The binder covered a patch of strand and loop on a DUF7352 domain-containing protein from Oceanospirillaceae, a surface where hydrophobic side chains lay among charged and polar ones. The binder was an antibody Fv, numbered here sequentially along each chain. All structures and binding outcomes were computational predictions, and none was measured.

Target sequence: MKAIHKYRLEASESLSILHLRQGFRIVRFEYLVAERGLFLWVEEPLRADIPQVEVAFKVALTGKPVAMHYEYRDTALDPFGGEGYHLYQVKEKAAYQALQPAA

Starting design: VH: DVKLVESGGGLVKLGGSLKLSCAASGFNFLLYDLSWVRQTPEKRLELVAVIKAEDGKTYYPDTVKGRFTISRDNAQNTLYLQMSSLKSEDTALYYCARAYHNGIWFVDYWGQGTTLTVSS VL: DVVMTQTPLSLPVSLGDQASISCRSSQSLLSRNGIQVLHWYLQKPGQSPKLLIYKATERFSGVPDRFSGSGSGTDFTLKISRVEAEDLGVYFCSQSLGNTVTFGGGTKLEIK

Folding the sequences together gives this model.
Amino acid sequence: MKAIHKYRLEASESLSILHLRQGFRIVRFEYLVAERGLFLWVEEPLRADIPQVEVAFKVALTGKPVAMHYEYRDTALDPFGGEGYHLYQVKEKAAYQALQPAA
Amino acid sequence: DVKLVESGGGLVKLGGSLKLSCAASGFNFLLYDLSWVRQTPEKRLELVAVIKAEDGKTYYPDTVKGRFTISRDNAQNTLYLQMSSLKSEDTALYYCARAYHNGIWFVDYWGQGTTLTVSS
Amino acid sequence: DVVMTQTPLSLPVSLGDQASISCRSSQSLLSRNGIQVLHWYLQKPGQSPKLLIYKATERFSGVPDRFSGSGSGTDFTLKISRVEAEDLGVYFCSQSLGNTVTFGGGTKLEIK
């Protein structure tokens, strides 16, 4: 058994973190006018024995930089202002840690 | 399981300096924004610093801006708060706190806290 | 900054009573995305605060369903349907709109 779940996201200086079942598939990323927000649809296994994992996403505005190891997934367009919201998945690459500022 | 353990609190004179540490475990440290929240003797809670996961940007309220510095060591999973020019109103229990973001931003886990006392 | 005002400051109850705690903000906590950015924490005696309710109405993992949150805009309520001994402590509301986080002054739930 599997189902598509809906998650709210937001363009932010913070990474968006979801707890998703392994074997998930990103289906669609859209701005919903009726709910005034950005949403991500993800297909997930429903089996309880499949573990959840932390999955981080970056929602970036057009022209804003993201790290080279982030993987592009989809783009949502704001129908009111023409703004583009670009969804990237943070991948587990060694370079991810090297891009964060040291204290 | 999420675990945050603060250390480094103590007694410090007015105008002094102190550095707090927070050891984190049970989650992917690199993905989460982190913060310090203090609880005054009057039991009021105040956010005193935030550090962002992705780019390391920091945010401070005006009450501590210029005096406090938050930092993180991602290799050691450790959060720091460097405090200087300490005032009597900085006396508090200081909590390490994890922030969660999934469309909204909020503190979800707190440590046990470490006490700073500023004496004249 | 957004000022958070809690009432009452102290709420004496008997075990099994219903309890109701109010939180008011100096400005609307409705985000541009339609979310009420208001959260509730419980600090039990001798412990650090723990998250109970986020987004005004959502119970955090492991929080019993006797806790419920309601409200919108500037006026919010936390209800406990049947108070148990483990519910005693200080309740804080908090807003996290933008990069500024502020807390209410707390409401102490204690035995009569």
């Amino acid at each position: 058994m599997k189902a598509i779940h809906k998650y709210r996201l937001e363009a932010s200086e913070s990474l968006s973190i979801l707890h998703l079942r392994q074997g998930f598939r990103i289906v669609r990323f859209e701005y919903l006018v009726a709910e005034r927000g950005l949403f991500l649809w993800v297909e997930e296994p429903l089996r309880a024995d499949i573990p959840q994992v932390e999955v981080a996403f970056k929602v970036a505005l057009t022209g804003k930089p993201v790290a080279m190891h982030y993987e592009y997934r989809d783009t949502a367009l704001d129908p009111f202002g023409g703004e583009g919201y670009h969804l990237y998945q943070v991948k587990e690459k060694a370079a991810y840690q090297a891009l964060q500022p040291a204290a | 399981d999420v675990k945050l353990v603060e250390s480094g609190g103590g007694l410090v004179k007015l105008g002094g300096s102190l550095k707090l540490s927070c050891a984190a475990s049970g989650f992917n440290f690199l993905l989460y924004d982190l913060s310090w929240v203090r609880q005054t003797p009057e039991k009021r809670l105040e956010l005193v610093a935030v550090i962002k996961a992705e780019d390391g940007k920091t945010y401070y309220p005006d009450t501590v801006k210029g005096r406090f510095t938050i930092s993180r060591d991602n290799a050691q999973n450790t959060l720091y708060l460097q405090m200087s020019s300490l005032k009597s109103e900085d006396t508090a229990l200081y909590y390490c706190a994890r922030a969660y973001h999934n469309g909204i931003w909020f503190v979800d886990y707190w440590g046990q806290g470490t006490t700073l006392t500023v004496s004249s | 900054d957004v000022v958070m005002t809690q009432t009452p400051l102290s709420l004496p109850v008997s075990l099994g009573d219903q309890a109701s705690i109010s939180c008011r903000s100096s400005q609307s906590l409705l985000s541009r995305n339609g979310i009420q950015v208001l959260h509730w924490y419980l600090q039990k005696p001798g412990q650090s605060p723990k998250l109970l309710i986020y987004k005004a109405t959502e119970r955090f993992s492991g929080v019993p369903d006797r806790f419920s949150g309601s409200g919108s805009g500037t006026d919010f309520t936390l209800k406990i349907s049947r108070v148990e001994a483990e519910d005693l402590g200080v309740y804080f509301c908090s807003q996290s709109l933008g990069n500024t986080v502020t807390f209410g002054g707390g409401t102490k739930l204690e035995i009569k």

The starting design served as the current lead until a round improved on it, and each round was built on and compared with the current lead.

In round 1, heavy-chain L31I, in CDR-H1, was predicted to be harmless. Leucine had rested against target A56 and Y96, while isoleucine lay against A56 and I17. One branched hydrophobic side chain apparently substituted for the other, and the change was not kept.

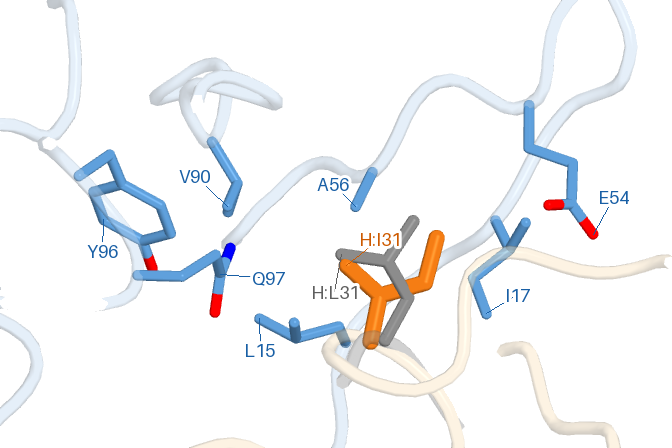
Heavy-chain L31I near target I17, A56 and Y96, with the old side chain gray, the new one orange and target residues blue. Only one of the repeated predictions is pictured each time, with dashes for its possible hydrogen bonds; a bond that most other predictions lack is treated as absent in the text.

In round 2, heavy-chain L31A was predicted to destabilize the complex severely. No reliable bound structure emerged, so alanine's contacts could not be read. Since isoleucine had been tolerated, a methyl group was probably too small to fill the space beside target A56.

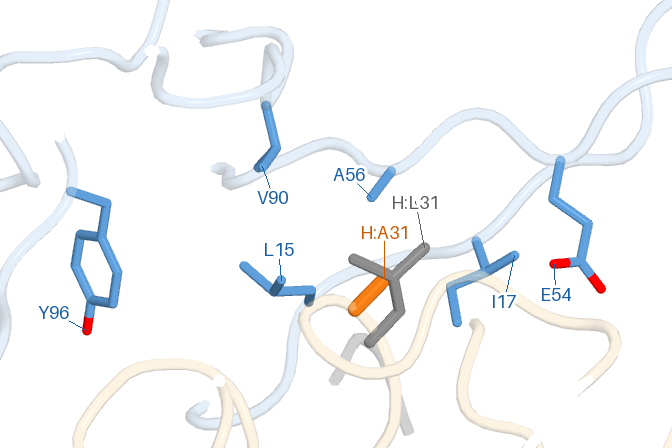
Heavy-chain L31A with target I17, A56 and Y96.

Round 3 brought heavy-chain E54Y, in CDR-H2, and no predicted change in binding. Glutamate had nestled among target L15, K58 and Y70, forming a salt bridge to K58 and a hydrogen bond to Y70. Tyrosine kept those neighbors but traded the polar links for a hydrogen bond to the backbone of target P65, perhaps an even exchange. The current lead stood.

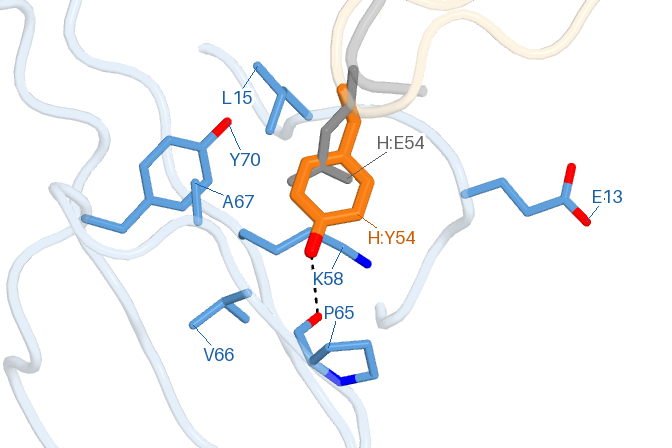
Heavy-chain E54Y with target L15, K58, P65 and Y70.

In round 4, heavy-chain N28P, in CDR-H1, underperformed in silico. Asparagine's backbone had hydrogen-bonded to target E54, whereas proline, which has no amide hydrogen to donate, merely leaned against it. Heavy-chain Y100 and H101 also lost hydrogen bonds to the backbone of target I17 and L15, respectively, so the damage may have spread to CDR-H3.

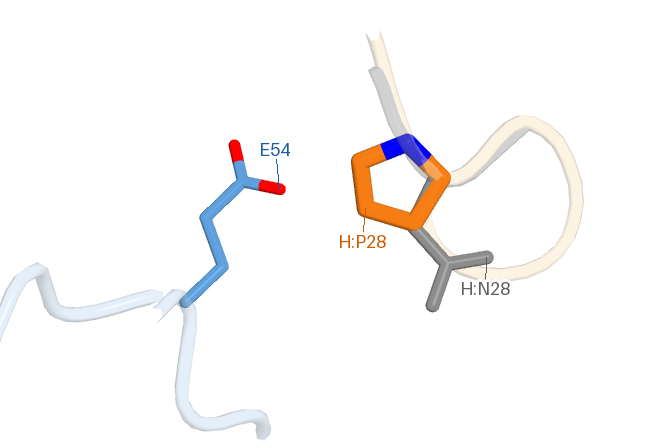
Heavy-chain N28P with target E54.

Round 5 tried light-chain N33Y, in CDR-L1, which was expected neither to help nor to hurt. A backbone hydrogen bond to target R8 gave way to contact between tyrosine and target E10. The new contact may have offset the loss, and asparagine stayed.

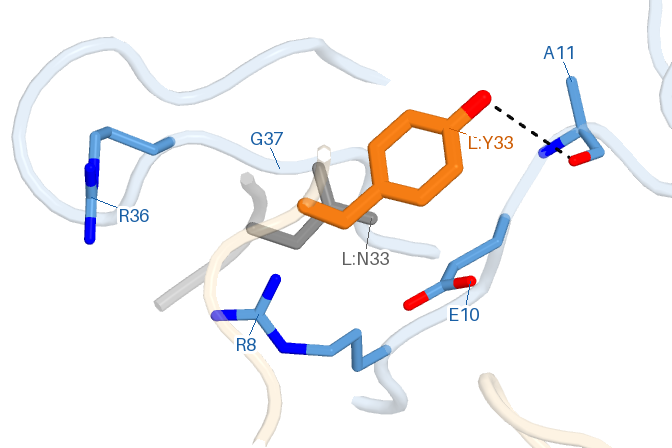
Light-chain N33Y with target R8 and E10.

In round 6, heavy-chain N28D was predicted to be harmful. The backbone hydrogen bond to target E54 survived, but aspartate placed a negative charge beside that glutamate. Repulsion was the likely cost, since the two side chains at this position were nearly identical in shape.

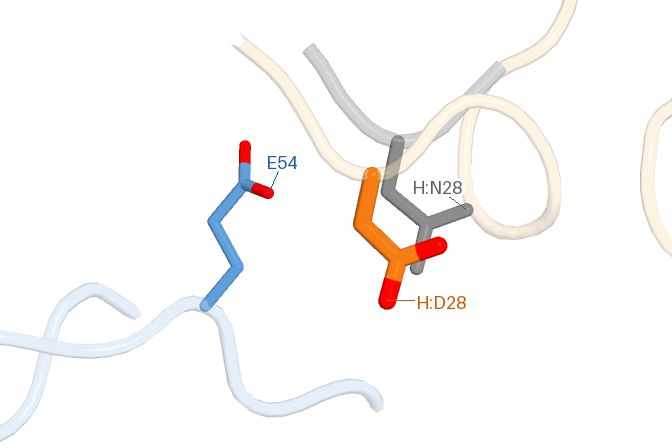
Heavy-chain N28D with target E54.

With heavy-chain E54D, in round 7, the design was predicted to bind more tightly and became the current lead. Aspartate preserved glutamate's contacts with target L15, K58 and Y70, including the salt bridge and hydrogen bond. Heavy-chain L31 gained contact with target E54, and heavy-chain H101 hydrogen-bonded to target S12, although that bond had also appeared in rounds 3 and 6 without an overall benefit. The shorter acid may have fitted better, but the contacts did not settle the cause.

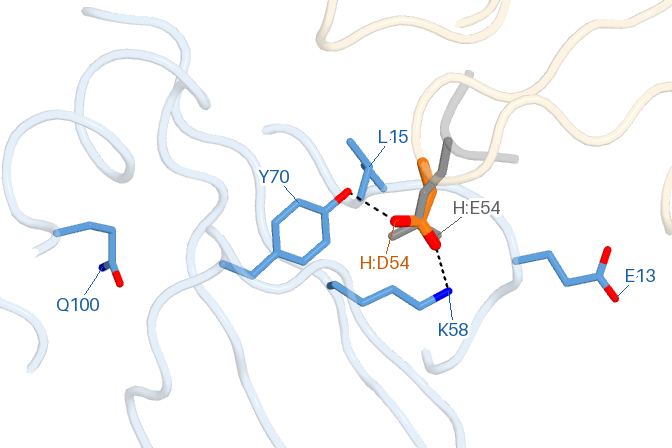
Heavy-chain E54D with target L15, K58 and Y70.

In round 8, heavy-chain K52L, in CDR-H2, was predicted to be harmless. Lysine's hydrogen bond to target S14 was replaced by leucine lying against target E13, and heavy-chain K57 formed a salt bridge to E13. That pairing may have compensated for the lost bond. Lysine was retained.

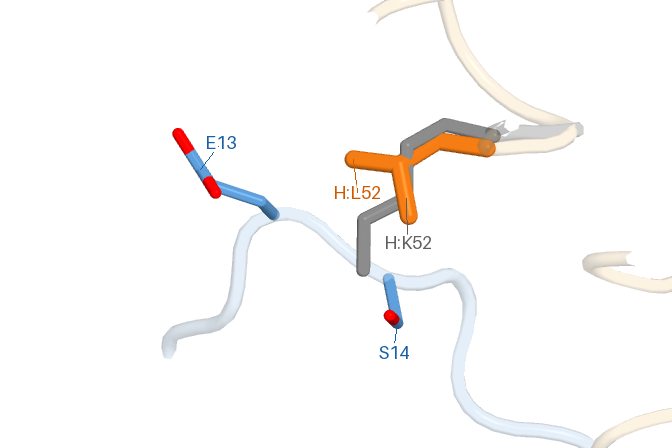
Heavy-chain K52L with target E13 and S14.

Round 9 introduced heavy-chain N102W, in CDR-H3, which was expected to hurt. Asparagine had only grazed target R8, L9, I17 and L18. Tryptophan hydrogen-bonded to the backbone of I17, but neighboring heavy-chain H101 lost contact with target S16. The rigid, bulky ring may have disturbed the loop more than its new bond was worth.

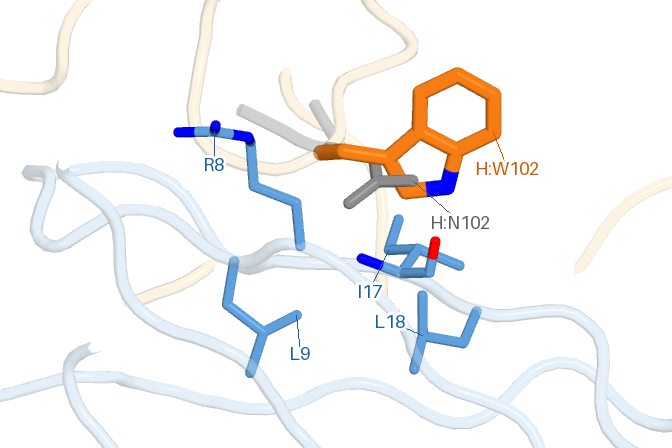
Heavy-chain N102W with target R8, L9, I17 and L18.

In round 10, heavy-chain L30Y, in CDR-H1, was predicted to stabilize the complex and was carried forward. In the current lead, leucine had scarcely reached target E92, whereas tyrosine lay across V90, K91 and E92. An aromatic ring with a polar tip plausibly suited this mixture of hydrocarbon and charge. Target E54 also gained a hydrogen bond from heavy-chain N28 and a salt bridge from heavy-chain R98.

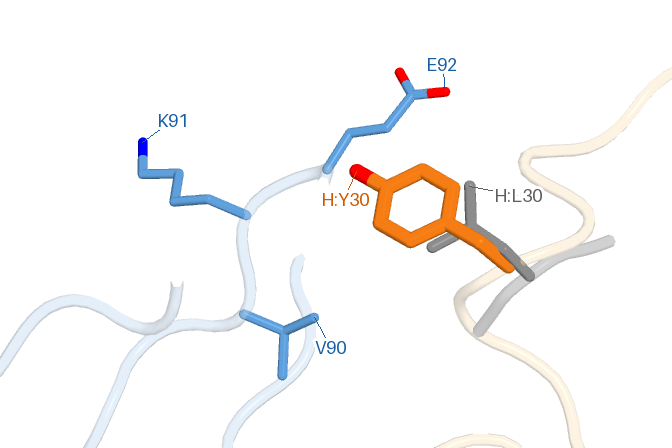
Heavy-chain L30Y with target V90, K91 and E92.

Heavy-chain N102R, in round 11, left predicted binding about the same and was set aside. Arginine settled against target L18, where asparagine had made only glancing contact. Its tolerance suggested that tryptophan's trouble had come from shape or rigidity more than from size alone.

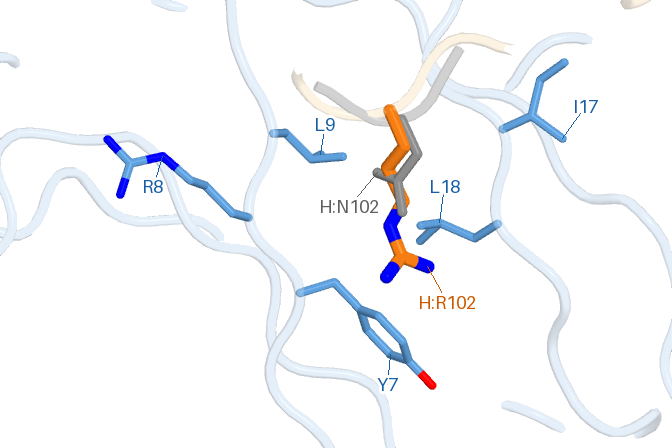
Heavy-chain N102R with target R8, L9, I17 and L18.

In round 12, heavy-chain N28S was predicted to be harmless. Like asparagine, serine hydrogen-bonded to target E54 through both backbone and side chain, although the heavy-chain R98 salt bridge disappeared. Read alongside proline and aspartate, this suggested a preference for an uncharged residue with a free backbone amide. The current lead kept asparagine.

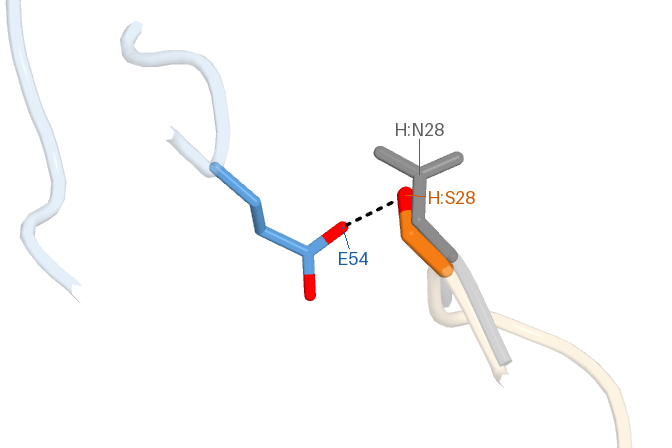
Heavy-chain N28S with target E54.

After light-chain N33L, in round 13, the design was predicted to bind more weakly. By then asparagine was hydrogen-bonding to target R8 and E10 and resting against R8, while leucine offered only nonpolar contact with E10. Losing those bonds probably mattered. Tyrosine had been tolerated with a similar contact, but it had a polar group and was tested in an earlier design with less to lose here.

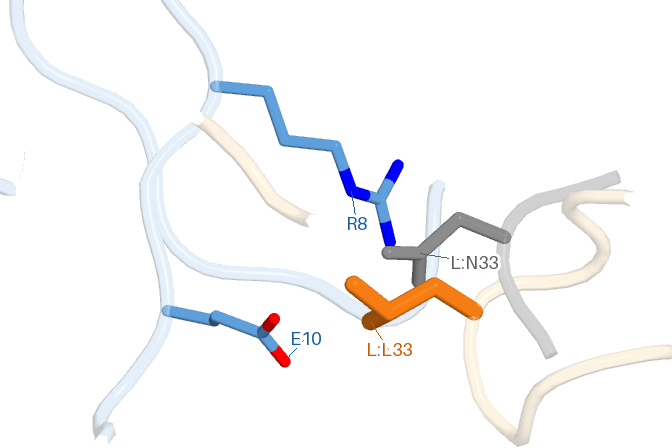
Light-chain N33L with target R8 and E10.

Round 14 combined heavy-chain L31I with heavy-chain G103L, in CDR-H3, and the pair outperformed the current lead in silico, so both were kept. Isoleucine held on to target E54 and A56 while exchanging V90 for I17. Where glycine had just brushed target E10, leucine fitted against R8, L9 and E10, plausibly burying more surface. Heavy-chain N102 gained a hydrogen bond to the backbone of target R8, while heavy-chain N28 lost its side-chain bond to target E54. L31I alone had been neutral, which pointed toward G103L, but that test used an earlier design and G103L was never tried alone, so the credit remained with the pair.

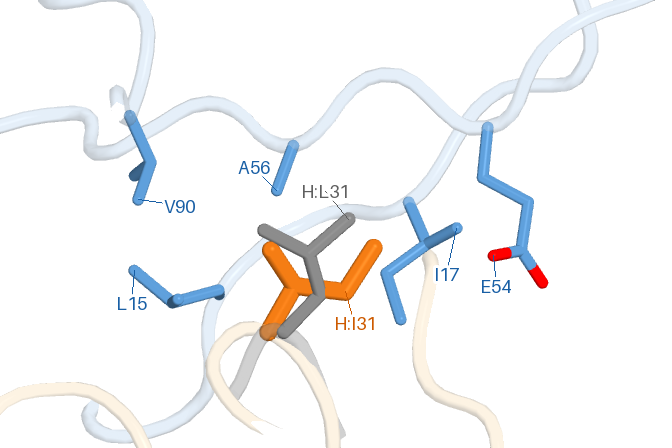
Heavy-chain L31I with target I17, E54, A56 and V90.

In round 15, heavy-chain Y59H, in CDR-H2, made no appreciable difference in silico and was not adopted. Tyrosine had hydrogen-bonded to target E13, which the shorter histidine hardly reached. That bond therefore seemed to contribute little.

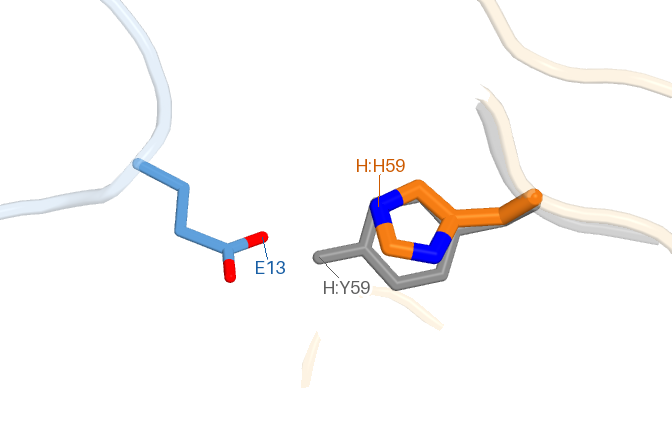
Heavy-chain Y59H with target E13.

In round 16, heavy-chain Y32Q, in CDR-H1, was predicted to be harmful. Tyrosine had pressed against target I17 and E54 and hydrogen-bonded to E54, while glutamine made little contact with either. Hydrogen bonds from heavy-chain N28 to target E54 and from heavy-chain N102 to target R8 also vanished. A new salt bridge from light-chain R32 to target E10 apparently could not make up for these losses.

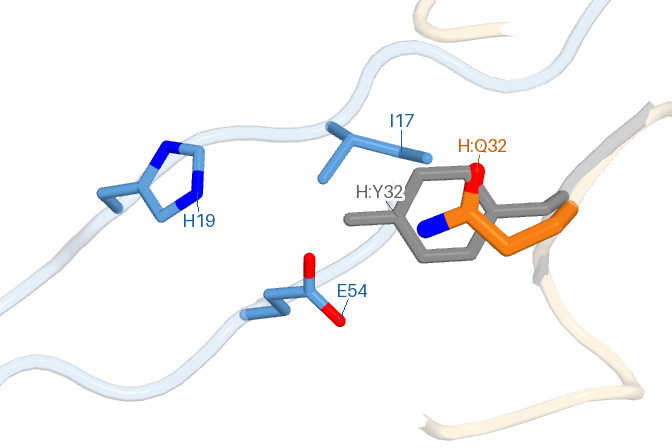
Heavy-chain Y32Q with target I17, H19 and E54.

The best design overall came from round 14 and carried heavy-chain L30Y, L31I, E54D and G103L. It was predicted to bind far more tightly than the start, and its interface was modelled with confidence.

Final design: VH: DVKLVESGGGLVKLGGSLKLSCAASGFNFYIYDLSWVRQTPEKRLELVAVIKADDGKTYYPDTVKGRFTISRDNAQNTLYLQMSSLKSEDTALYYCARAYHNLIWFVDYWGQGTTLTVSS VL: DVVMTQTPLSLPVSLGDQASISCRSSQSLLSRNGIQVLHWYLQKPGQSPKLLIYKATERFSGVPDRFSGSGSGTDFTLKISRVEAEDLGVYFCSQSLGNTVTFGGGTKLEIK

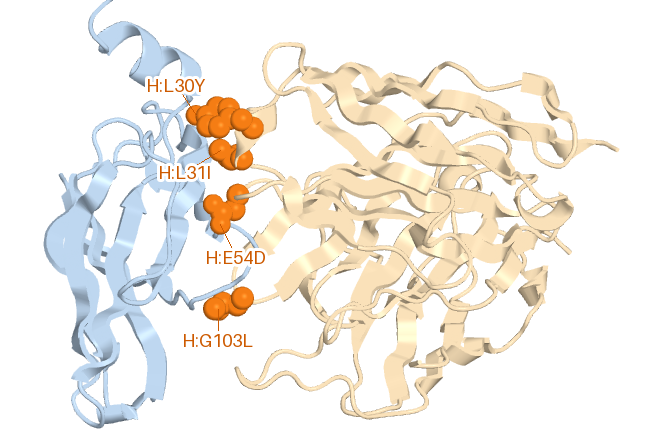
The whole final complex, with the target pale blue, the binder pale orange and side chains that differ from the start as orange spheres.

Against this target, the predictions favored a well-filled CDR-H1 contact: tyrosine at heavy-chain 30 over target V90 to E92, leucine or isoleucine at heavy-chain 31 beside target A56, and tyrosine at heavy-chain 32 against target I17 and E54. Heavy-chain 28 did best with asparagine or serine facing target E54. Aspartate was preferred at heavy-chain 54, between target K58 and Y70, while heavy-chain 52 and 59 tolerated the substitutions tried.

In CDR-H3, heavy-chain Y100 and H101 hydrogen-bonded to the target backbone at I17 and L15, though neither was varied. Leucine at heavy-chain 103, against target R8 to E10, was favored in company with heavy-chain I31, and light-chain 33 appeared to suit a polar side chain near target R8 and E10. The predictions argued against proline or an acid at heavy-chain 28, glutamine at 32, tryptophan at 102, leucine at light-chain 33 and, most strongly, shrinking heavy-chain 31 to alanine.